The target is the plasmid stabilization system protein ParE from Azospirillaceae.

Target sequence: MPRAFFHPLAEQDLKDITYFIAQDDVDRALAFAEELEAICQKRALFPAAGKACDHLLSGGRCFPYKNYIIYYRSVPKLNAIEILHILHGARDHERIMRDEHYGH

Starting nanobody, numbered sequentially rather than by an antibody scheme: QVQLQESGGGLVQAGGSLRLSCAASGFTFSDYSFGWYRQAPGKEREFVAWIFTSGGAQYADSVKGRFTISRDNAKNTVYLQMNSLKPEDTAVYYCARRNILNPGKPDYWGQGTQVTVSS

Structure prediction before any mutation:
């Protein structure tokens, strides 16, 4: 079965999102973290359906979910996708990706 | 039939340690994330710790650095290692689960195990 794996950077993104929401409502934060993981697993079933985002992430794709953009790449050898970032839409994605040397 | 059975509670002196266990049965363990909540007398139930299927964990600020949640998929068991216990940690501790394929509020709760920390 196709799966999504999380890069350490995406794991940190998920932790940061969860901590931010938990300041207001911890149960909502936990439920949202589960929701984000579930949508990533659904994307793994259709790895080519996301938008190509080579300018920001060489060889990568992305898709929106609520106020976030989820960045990933296909890992065909493992029948999987790797989640690279989960970023709030208001952040400067071009700067973040350039600082981490993903874009070309 | 779904079951979450907590164990490992008891009486311990302040500064001591306990390890709580939550044995799960009657469902596919890997389809769920798990966590611990607690309820002290006269207080509302509060979040303690959560472990996601990804292996990530979240903690209430009051227990960070003292408590560690873990899961053993081979034994279908969730653990809460509680160190440096304080009288404020006295409560009934409940195990809860959440279905990762249909995310929402926890959909099943154990019956709880009493933890009493004496000064």
């Amino acid at each position: 079965m196709p799966r999504a794996f999380f890069h350490p950077l995406a794991e940190q993104d998920l932790k940061d999102i969860t901590y931010f929401i938990a300041q207001d409502d911890v149960d909502r934060a936990l439920a949202f973290a589960e929701e984000l993981e579930a949508i990533c697993q659904k994307r793994a079933l259709f790895p080519a359906a996301g938008k190509a985002c080579d300018h920001l992430l060489s060889g990568g794709r992305c898709f929106p979910y609520k106020n976030y953009i989820i960045y990933y790449r296909s890992v065909p050898k493992l029948n999987a996708i790797e989640i690279l970032h989960i970023l709030h839409g208001a952040r400067d994605h071009e700067r973040i990706m350039r600082d981490e040397h993903y874009g070309h | 039939q779904v079951q979450l059975q907590e164990s490992g509670g008891g009486l311990v002196q302040a500064g001591g340690s306990l390890r709580l266990s939550c044995a799960a049965s009657g469902f596919t363990f890997s389809d769920y994330s798990f966590g611990w909540y607690r309820q002290a007398p006269g207080k509302e139930r509060e979040f303690v710790a959560w472990i996601f299927t990804s292996g990530g964990a979240q903690y209430a600020d009051s227990v960070k650095g003292r408590f560690t949640i873990s899961r053993d998929n081979a034994k279908n068991t969730v653990y809460l290692q509680m160190n440096s216990l304080k009288p404020e940690d006295t409560a009934v501790y409940y195990c809860a689960r959440r279905n990762i394929l249909n995310p929402g509020k926890p959909d099943y709760w154990g019956q709880g195990t009493q933890v009493t920390v004496s000064s």

Every structure and outcome here reflects a computed view of the interface, and none comes from a laboratory measurement.

Problem: The first trial puts phenylalanine in place of Gln58 in the binder's CDR2 and threonine in place of Arg98 in its CDR3. The old residues rest against target Thr18 and Ala31, respectively. Is this variant predicted to bind more strongly?

Solution: No, it is predicted to bind more weakly, and it cannot be placed reliably on the target. This trial cannot separate the two changes. The starting nanobody remains the working design.

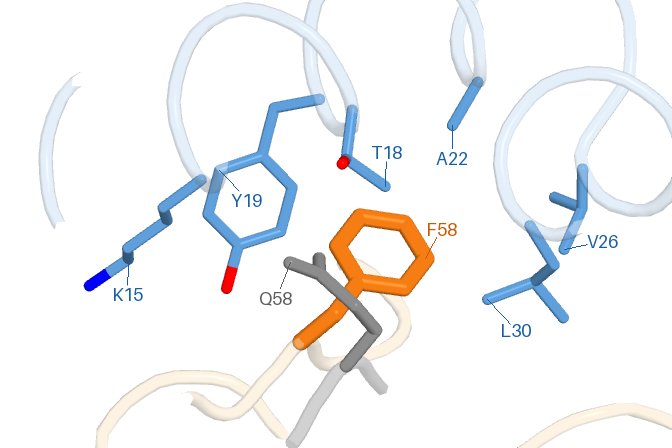
Phenylalanine (orange) in place of Gln58 (gray), with target residues including Thr18, Tyr19 and Ala22 in blue. Each close-up shows one of several predicted models, with close polar atoms joined by dashes; the description keeps to bonds found in a majority of the models.

Problem: In CDR3, Arg98 lies against target Ala31, which binder Gly104 only grazes. Would asparagine in place of Arg98 and glutamate in place of Gly104 be worth keeping?

Solution: No, predicted binding declines, and the complex has no dependable arrangement. A shorter side chain at 98 or an added negative charge could be responsible.

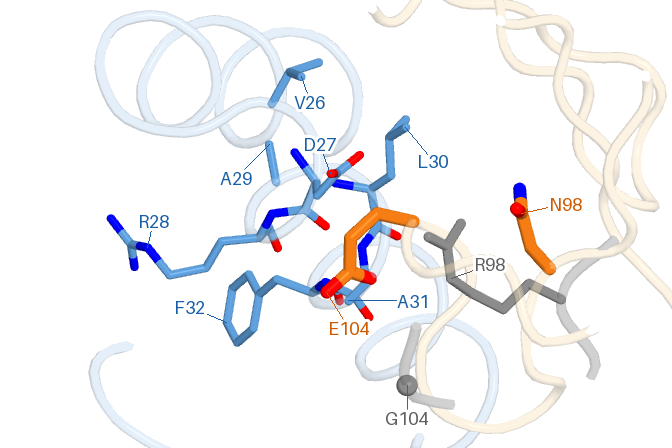
Asparagine in place of Arg98 and glutamate in place of Gly104, overlaid on the earlier pose near target Asp27, Leu30 and Ala31.

Problem: Glycine in place of Arg98 removes the binder side chain that meets target Ala31. Before it goes on an order sheet, does it hurt binding?

Solution: Yes, modelled binding suffers, and the binder's position becomes uncertain. Glycine probably gives up packing and may also loosen the loop.

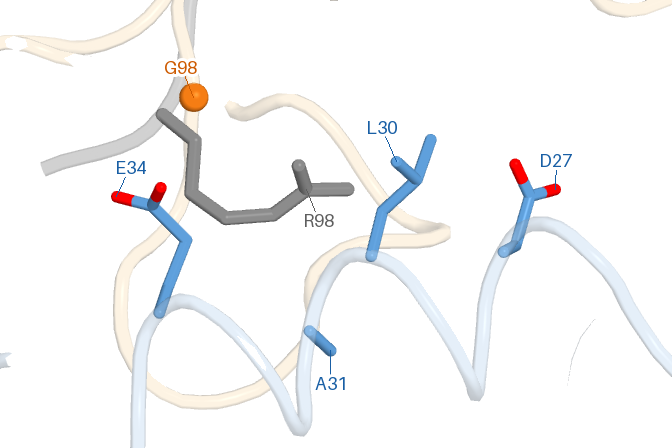
Glycine in place of Arg98, overlaid on the earlier pose near target Asp27, Leu30, Ala31 and Glu34.

Problem: Ile100 in CDR3 leans on target Glu34. Suppose the binder had leucine in place of Ile100. Would that be an upgrade?

Solution: No, it is a predicted downgrade, with no trustworthy binding geometry. The two side chains share size and hydrophobicity but branch differently, and there are no contacts to show why that matters.

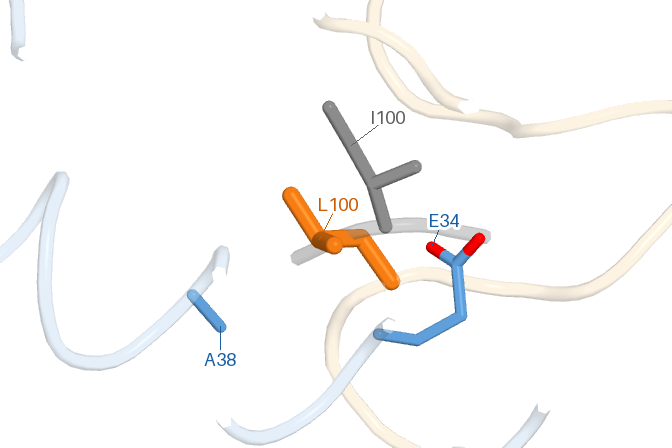
Leucine in place of Ile100, with target Glu34 and Ala38.

Problem: This trial has proline in place of Ile100 and aspartate in place of Pro106, both in CDR3. Ile100 touches target Glu34, while Pro106 has no consistent partner. Is stronger binding predicted?

Solution: No, the prediction is weaker binding and an unsettled complex. Adding one proline and removing another may reshape the loop, but neither change can be singled out.

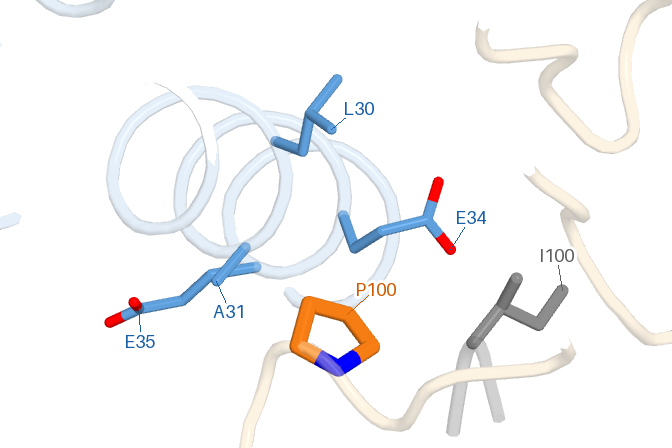
Proline in place of Ile100, overlaid on the earlier pose near target Ala31, Glu34 and Glu35.

Problem: Ser33 in CDR1 forms a hydrogen bond with target Glu34. If proline in place of Ser33 were adopted, would it be worth keeping?

Solution: No, computed binding declines, and no convincing placement emerges. Proline cannot donate a hydrogen bond, so losing the serine's link to the carboxylate is a likely cause.

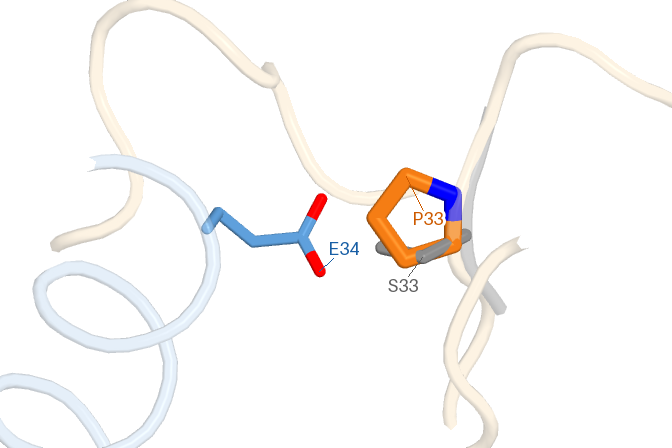
Proline in place of Ser33, overlaid on the earlier pose beside target Glu34.

Problem: Aspartate in place of Arg98 reverses the binder's charge where it touches target Ala31. Does that hurt binding?

Solution: Yes, predicted binding suffers, leaving the interface poorly defined. Aspartate probably lacks the necessary reach, and nearby target Asp27 and Glu34 may also repel it.

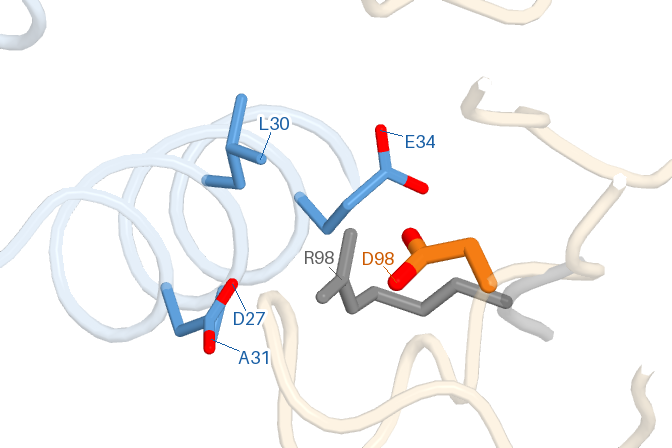
Aspartate in place of Arg98, overlaid on the earlier pose near target Asp27, Ala31 and Glu34.

Problem: Suppose threonine in place of Arg98, the binder's contact with target Ala31, were the only change. Would that be an upgrade?

Solution: No, it is a computed downgrade, again without a reliable complex. Threonine may be too short to stand in for arginine. This change alone could account for the first trial's result, leaving the effect of binder Phe58 open.

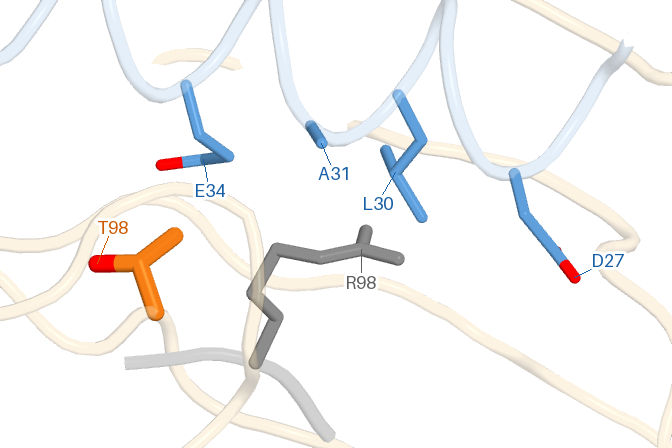
Threonine in place of Arg98, with target Asp27, Leu30, Ala31 and Glu34.

Problem: Trp50 in CDR2 lies against target Leu30. Is a variant with phenylalanine in place of Trp50 predicted to bind more strongly?

Solution: No, it is predicted to bind more weakly, with no clear position on the target. The smaller ring may cover this surface less well, and it lacks tryptophan's hydrogen bond donor.

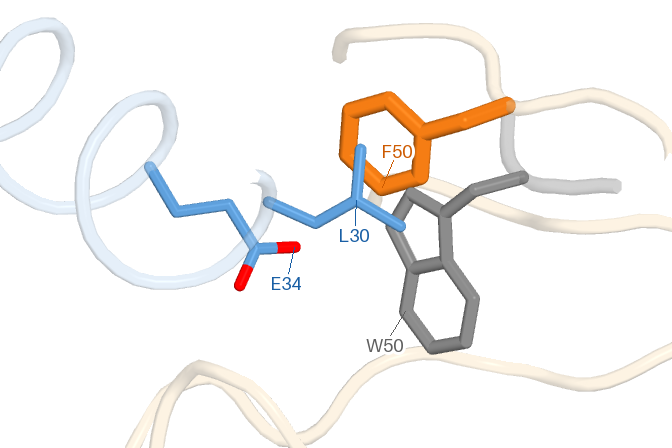
Phenylalanine in place of Trp50, with target Leu30 and Glu34.

Problem: Phe52 in CDR2 covers target Ala33 and Glu34, and binder Arg98 meets target Ala31. Would tyrosine in place of Phe52 and lysine in place of Arg98 be worth keeping?

Solution: No, predicted binding declines, and where the binder sits is unclear. Keeping an aromatic ring and a positive charge is apparently not enough. The added hydroxyl, the lost guanidinium group or both may matter. The starting nanobody is still the working design.

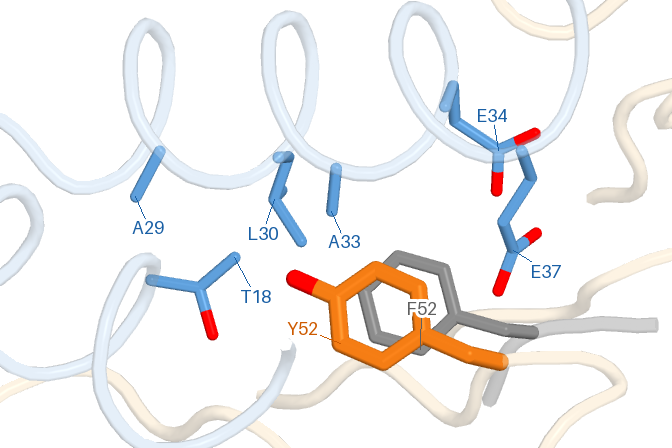
Tyrosine in place of Phe52, with target Leu30, Ala33, Glu34 and Glu37.

Problem: Leu101 in CDR3 makes no lasting contact with the target. Before tyrosine in place of Leu101 goes on an order sheet, does it hurt binding?

Solution: No, it is predicted to help, and it joins the working design. Tyr101 has no regular partner on the target either, so the contacts do not explain the gain.

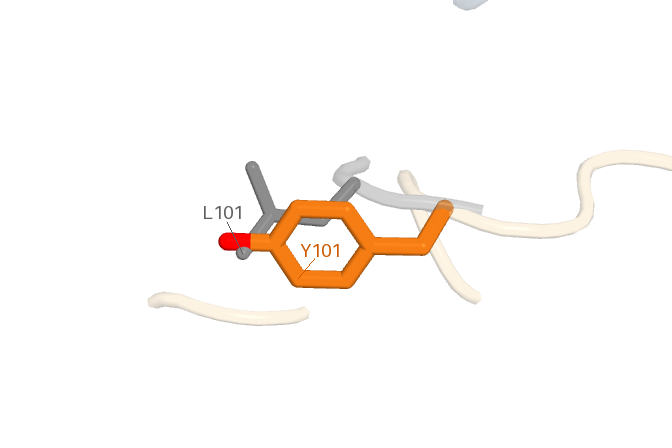
Tyrosine in place of Leu101, with no target residue near enough to draw.

Problem: Gly56 in CDR2 has no consistent contact with the target. Suppose the binder had isoleucine in place of Gly56. Would that be an upgrade?

Solution: Yes, a large predicted upgrade, and it is carried forward. Ile56 settles against target Phe6 and Glu11. Its branched hydrocarbon probably fills a space between the target's strand and helix that glycine leaves empty.

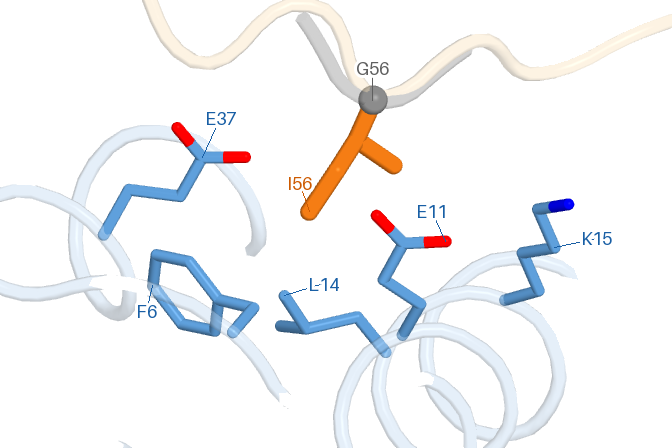
Isoleucine in place of Gly56, with target Phe6, Glu11, Leu14 and Lys15.

Problem: Binder Ile100 still rests on target Glu34. Is proline in place of Ile100, now on its own, predicted to strengthen binding?

Solution: No, predicted binding is comparable, and the working design stays as it is. Pro100 keeps the contact with target Glu34, which also gains a hydrogen bond from binder Trp50 and packing from binder Arg98. Binder Tyr101 reaches target Ala38. Proline seems tolerable here, so its earlier result may reflect the accompanying change or the different background.

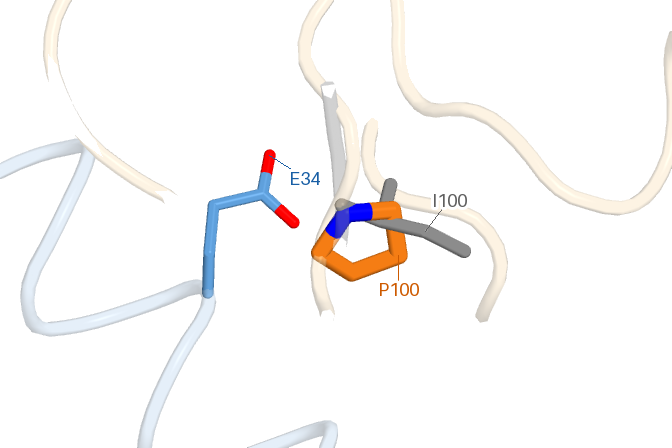
Proline in place of Ile100, with target Glu34.

Problem: Binder Gln58 now touches target Lys15, Thr18 and Leu30, with a hydrogen bond to Thr18, while binder Ile100 meets target Glu34. Would phenylalanine in place of Gln58 and histidine in place of Ile100 be worth keeping?

Solution: Yes, modelled binding improves, and both enter the working design. Phe58 lies along target Thr18, Tyr19 and Ala22. His100 hydrogen bonds to target Glu34 and sits against Glu34, Glu37 and Ala38.

Elsewhere in the binder, Phe52 reaches target Leu30, Thr53 hydrogen bonds to target Glu34, and Ser54 gains a backbone hydrogen bond to target Glu37, while Arg98 loses a salt bridge with target Asp27. An aromatic ring plausibly suits the first helical patch and a polar ring the acidic one, but neither change can take the credit alone.

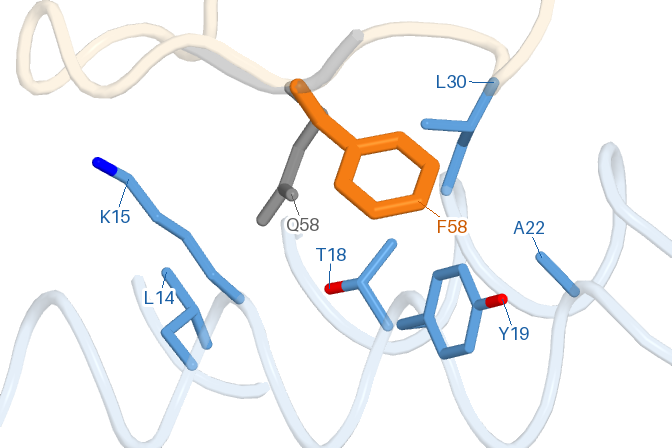
Phenylalanine in place of Gln58, with target Lys15, Thr18, Tyr19, Ala22 and Leu30.

Problem: Binder Ile56 now nestles among target Phe6, Glu11, Leu14 and Lys15. Before leucine in place of Ile56 is ordered, does it hurt binding?

Solution: Yes, predicted binding suffers. Leu56 retains target Leu14 and Lys15 but loses Phe6 and Glu11. Binder Arg98 gains packing against target Glu34, but the new hydrogen bonds from binder Thr53 and Ser54 disappear, as does binder Pro103's contact with target Ala31. Branching nearer the backbone probably fits this site better.

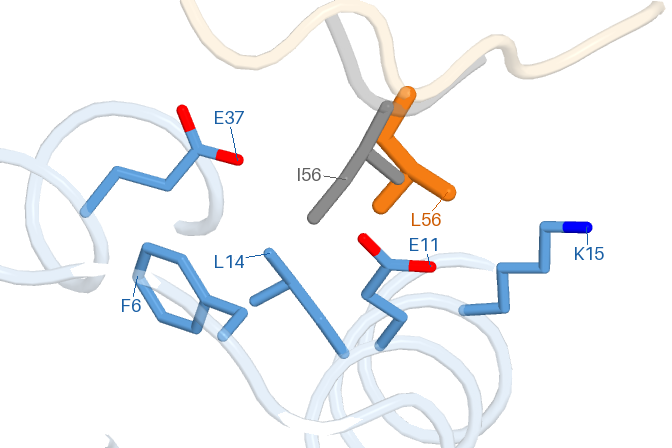
Leucine in place of Ile56, with target Phe6, Glu11, Leu14 and Lys15.

Problem: Binder Ile56 covers the patch around target Phe6, and binder Phe58 meets target Thr18, Tyr19 and Ala22. Would glycine in place of Ile56 and alanine in place of Phe58 be an upgrade?

Solution: No, they are a large predicted downgrade. Gly56 holds no stable contact, and Ala58 merely brushes target Leu30. Binder Phe52 loses that leucine, and binder Ser54 loses target Phe6 and the backbone hydrogen bond to target Glu37. Removing both bulky side chains probably strips CDR2 of much of its hydrophobic support.

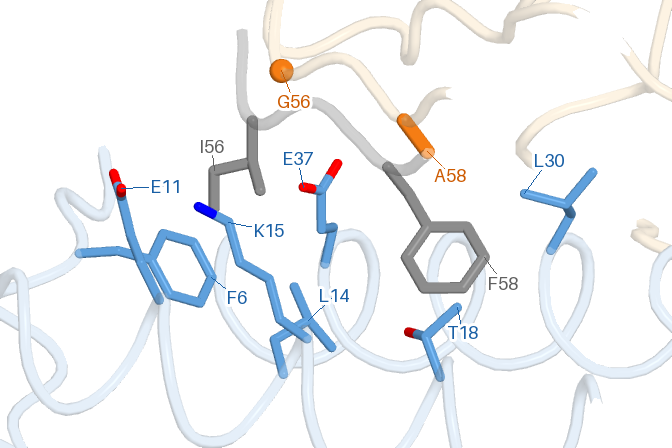
Alanine in place of Phe58 and glycine in place of Ile56, with target Phe6, Leu14, Thr18 and Leu30.

Problem: Binder Ser33 still hydrogen bonds to target Glu34. Is a variant with glutamate in place of Ser33 predicted to bind more strongly?

Solution: No, it is predicted to bind far more weakly. Glu33 presses against target Glu34, bringing its negative charge close to both Glu34 and Glu37, so repulsion is the likely cause. Binder Arg98 gains packing and a salt bridge with target Glu34, but binder Phe52, Thr53 and Ser54 lose their links to target Leu30, Glu34 and Phe6, respectively.

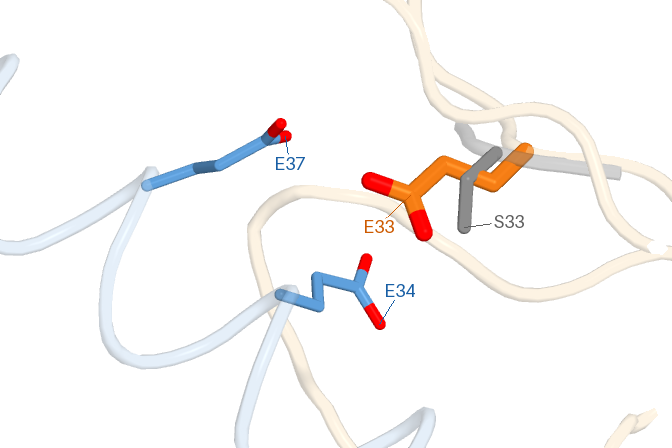
Glutamate in place of Ser33, with target Glu34 and Glu37.

Problem: Suppose the binder had serine in place of Ile56, which contacts target Phe6, Glu11, Leu14 and Lys15. Would that be an upgrade?

Solution: No, it is a large computed downgrade. Ser56 only skims target Glu11 and Glu37. Binder Thr53 loses its hydrogen bond to target Glu34, and binder Ser54 loses target Phe6 and the backbone bond to target Glu37. Serine seems too small and polar to fill the site.

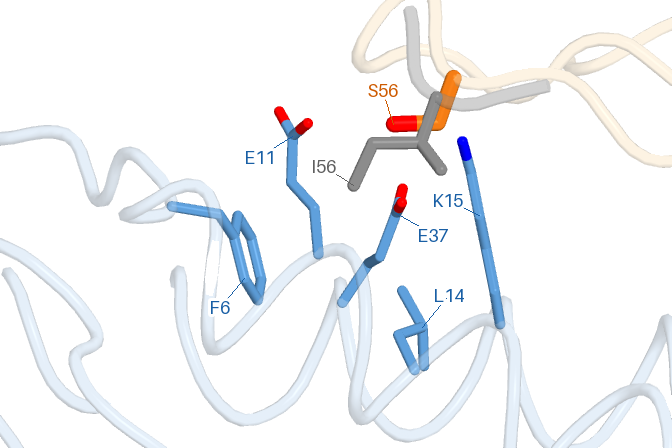
Serine in place of Ile56, with target Phe6, Glu11, Leu14, Lys15 and Glu37.

The best design overall carries Ile56, Phe58, His100 and Tyr101. Its interface is confidently modelled, and it is predicted to bind far better than the starting nanobody.

Final sequence: QVQLQESGGGLVQAGGSLRLSCAASGFTFSDYSFGWYRQAPGKEREFVAWIFTSGIAFYADSVKGRFTISRDNAKNTVYLQMNSLKPEDTAVYYCARRNHYNPGKPDYWGQGTQVTVSS

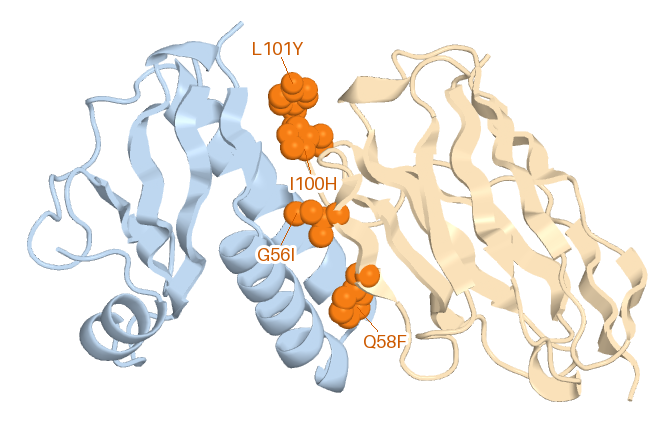
The whole final complex, with the target pale blue, the binder pale orange and the side chains that differ from the start as orange spheres.

The predictions favor a binder that combines well-shaped hydrophobic side chains with hydrogen bond donors for the target's acids. The clearest preference is isoleucine at binder position 56, against target Phe6, Glu11, Leu14 and Lys15. Binder Phe58, by target Tyr19, and binder His100, by target Glu34, are favored as a pair, and binder Tyr101 is favored without an evident contact.

Around target Leu30, the favored binder keeps aromatic Phe47, Trp50 and Phe52 and the long side chain of Arg98. Its Ser33, Thr53, Ser54 and His100 supply hydrogen bonds to target Glu34 and Glu37, and its framework Tyr37 and Asp61 bond to target Asp27 and Tyr19. In the binder, the predictions argue against glutamate or proline at 33, a smaller ring at 50, leucine or small residues at 56, and replacing Arg98. Leucine at 100 is also disfavored, though it is tried only in the starting design.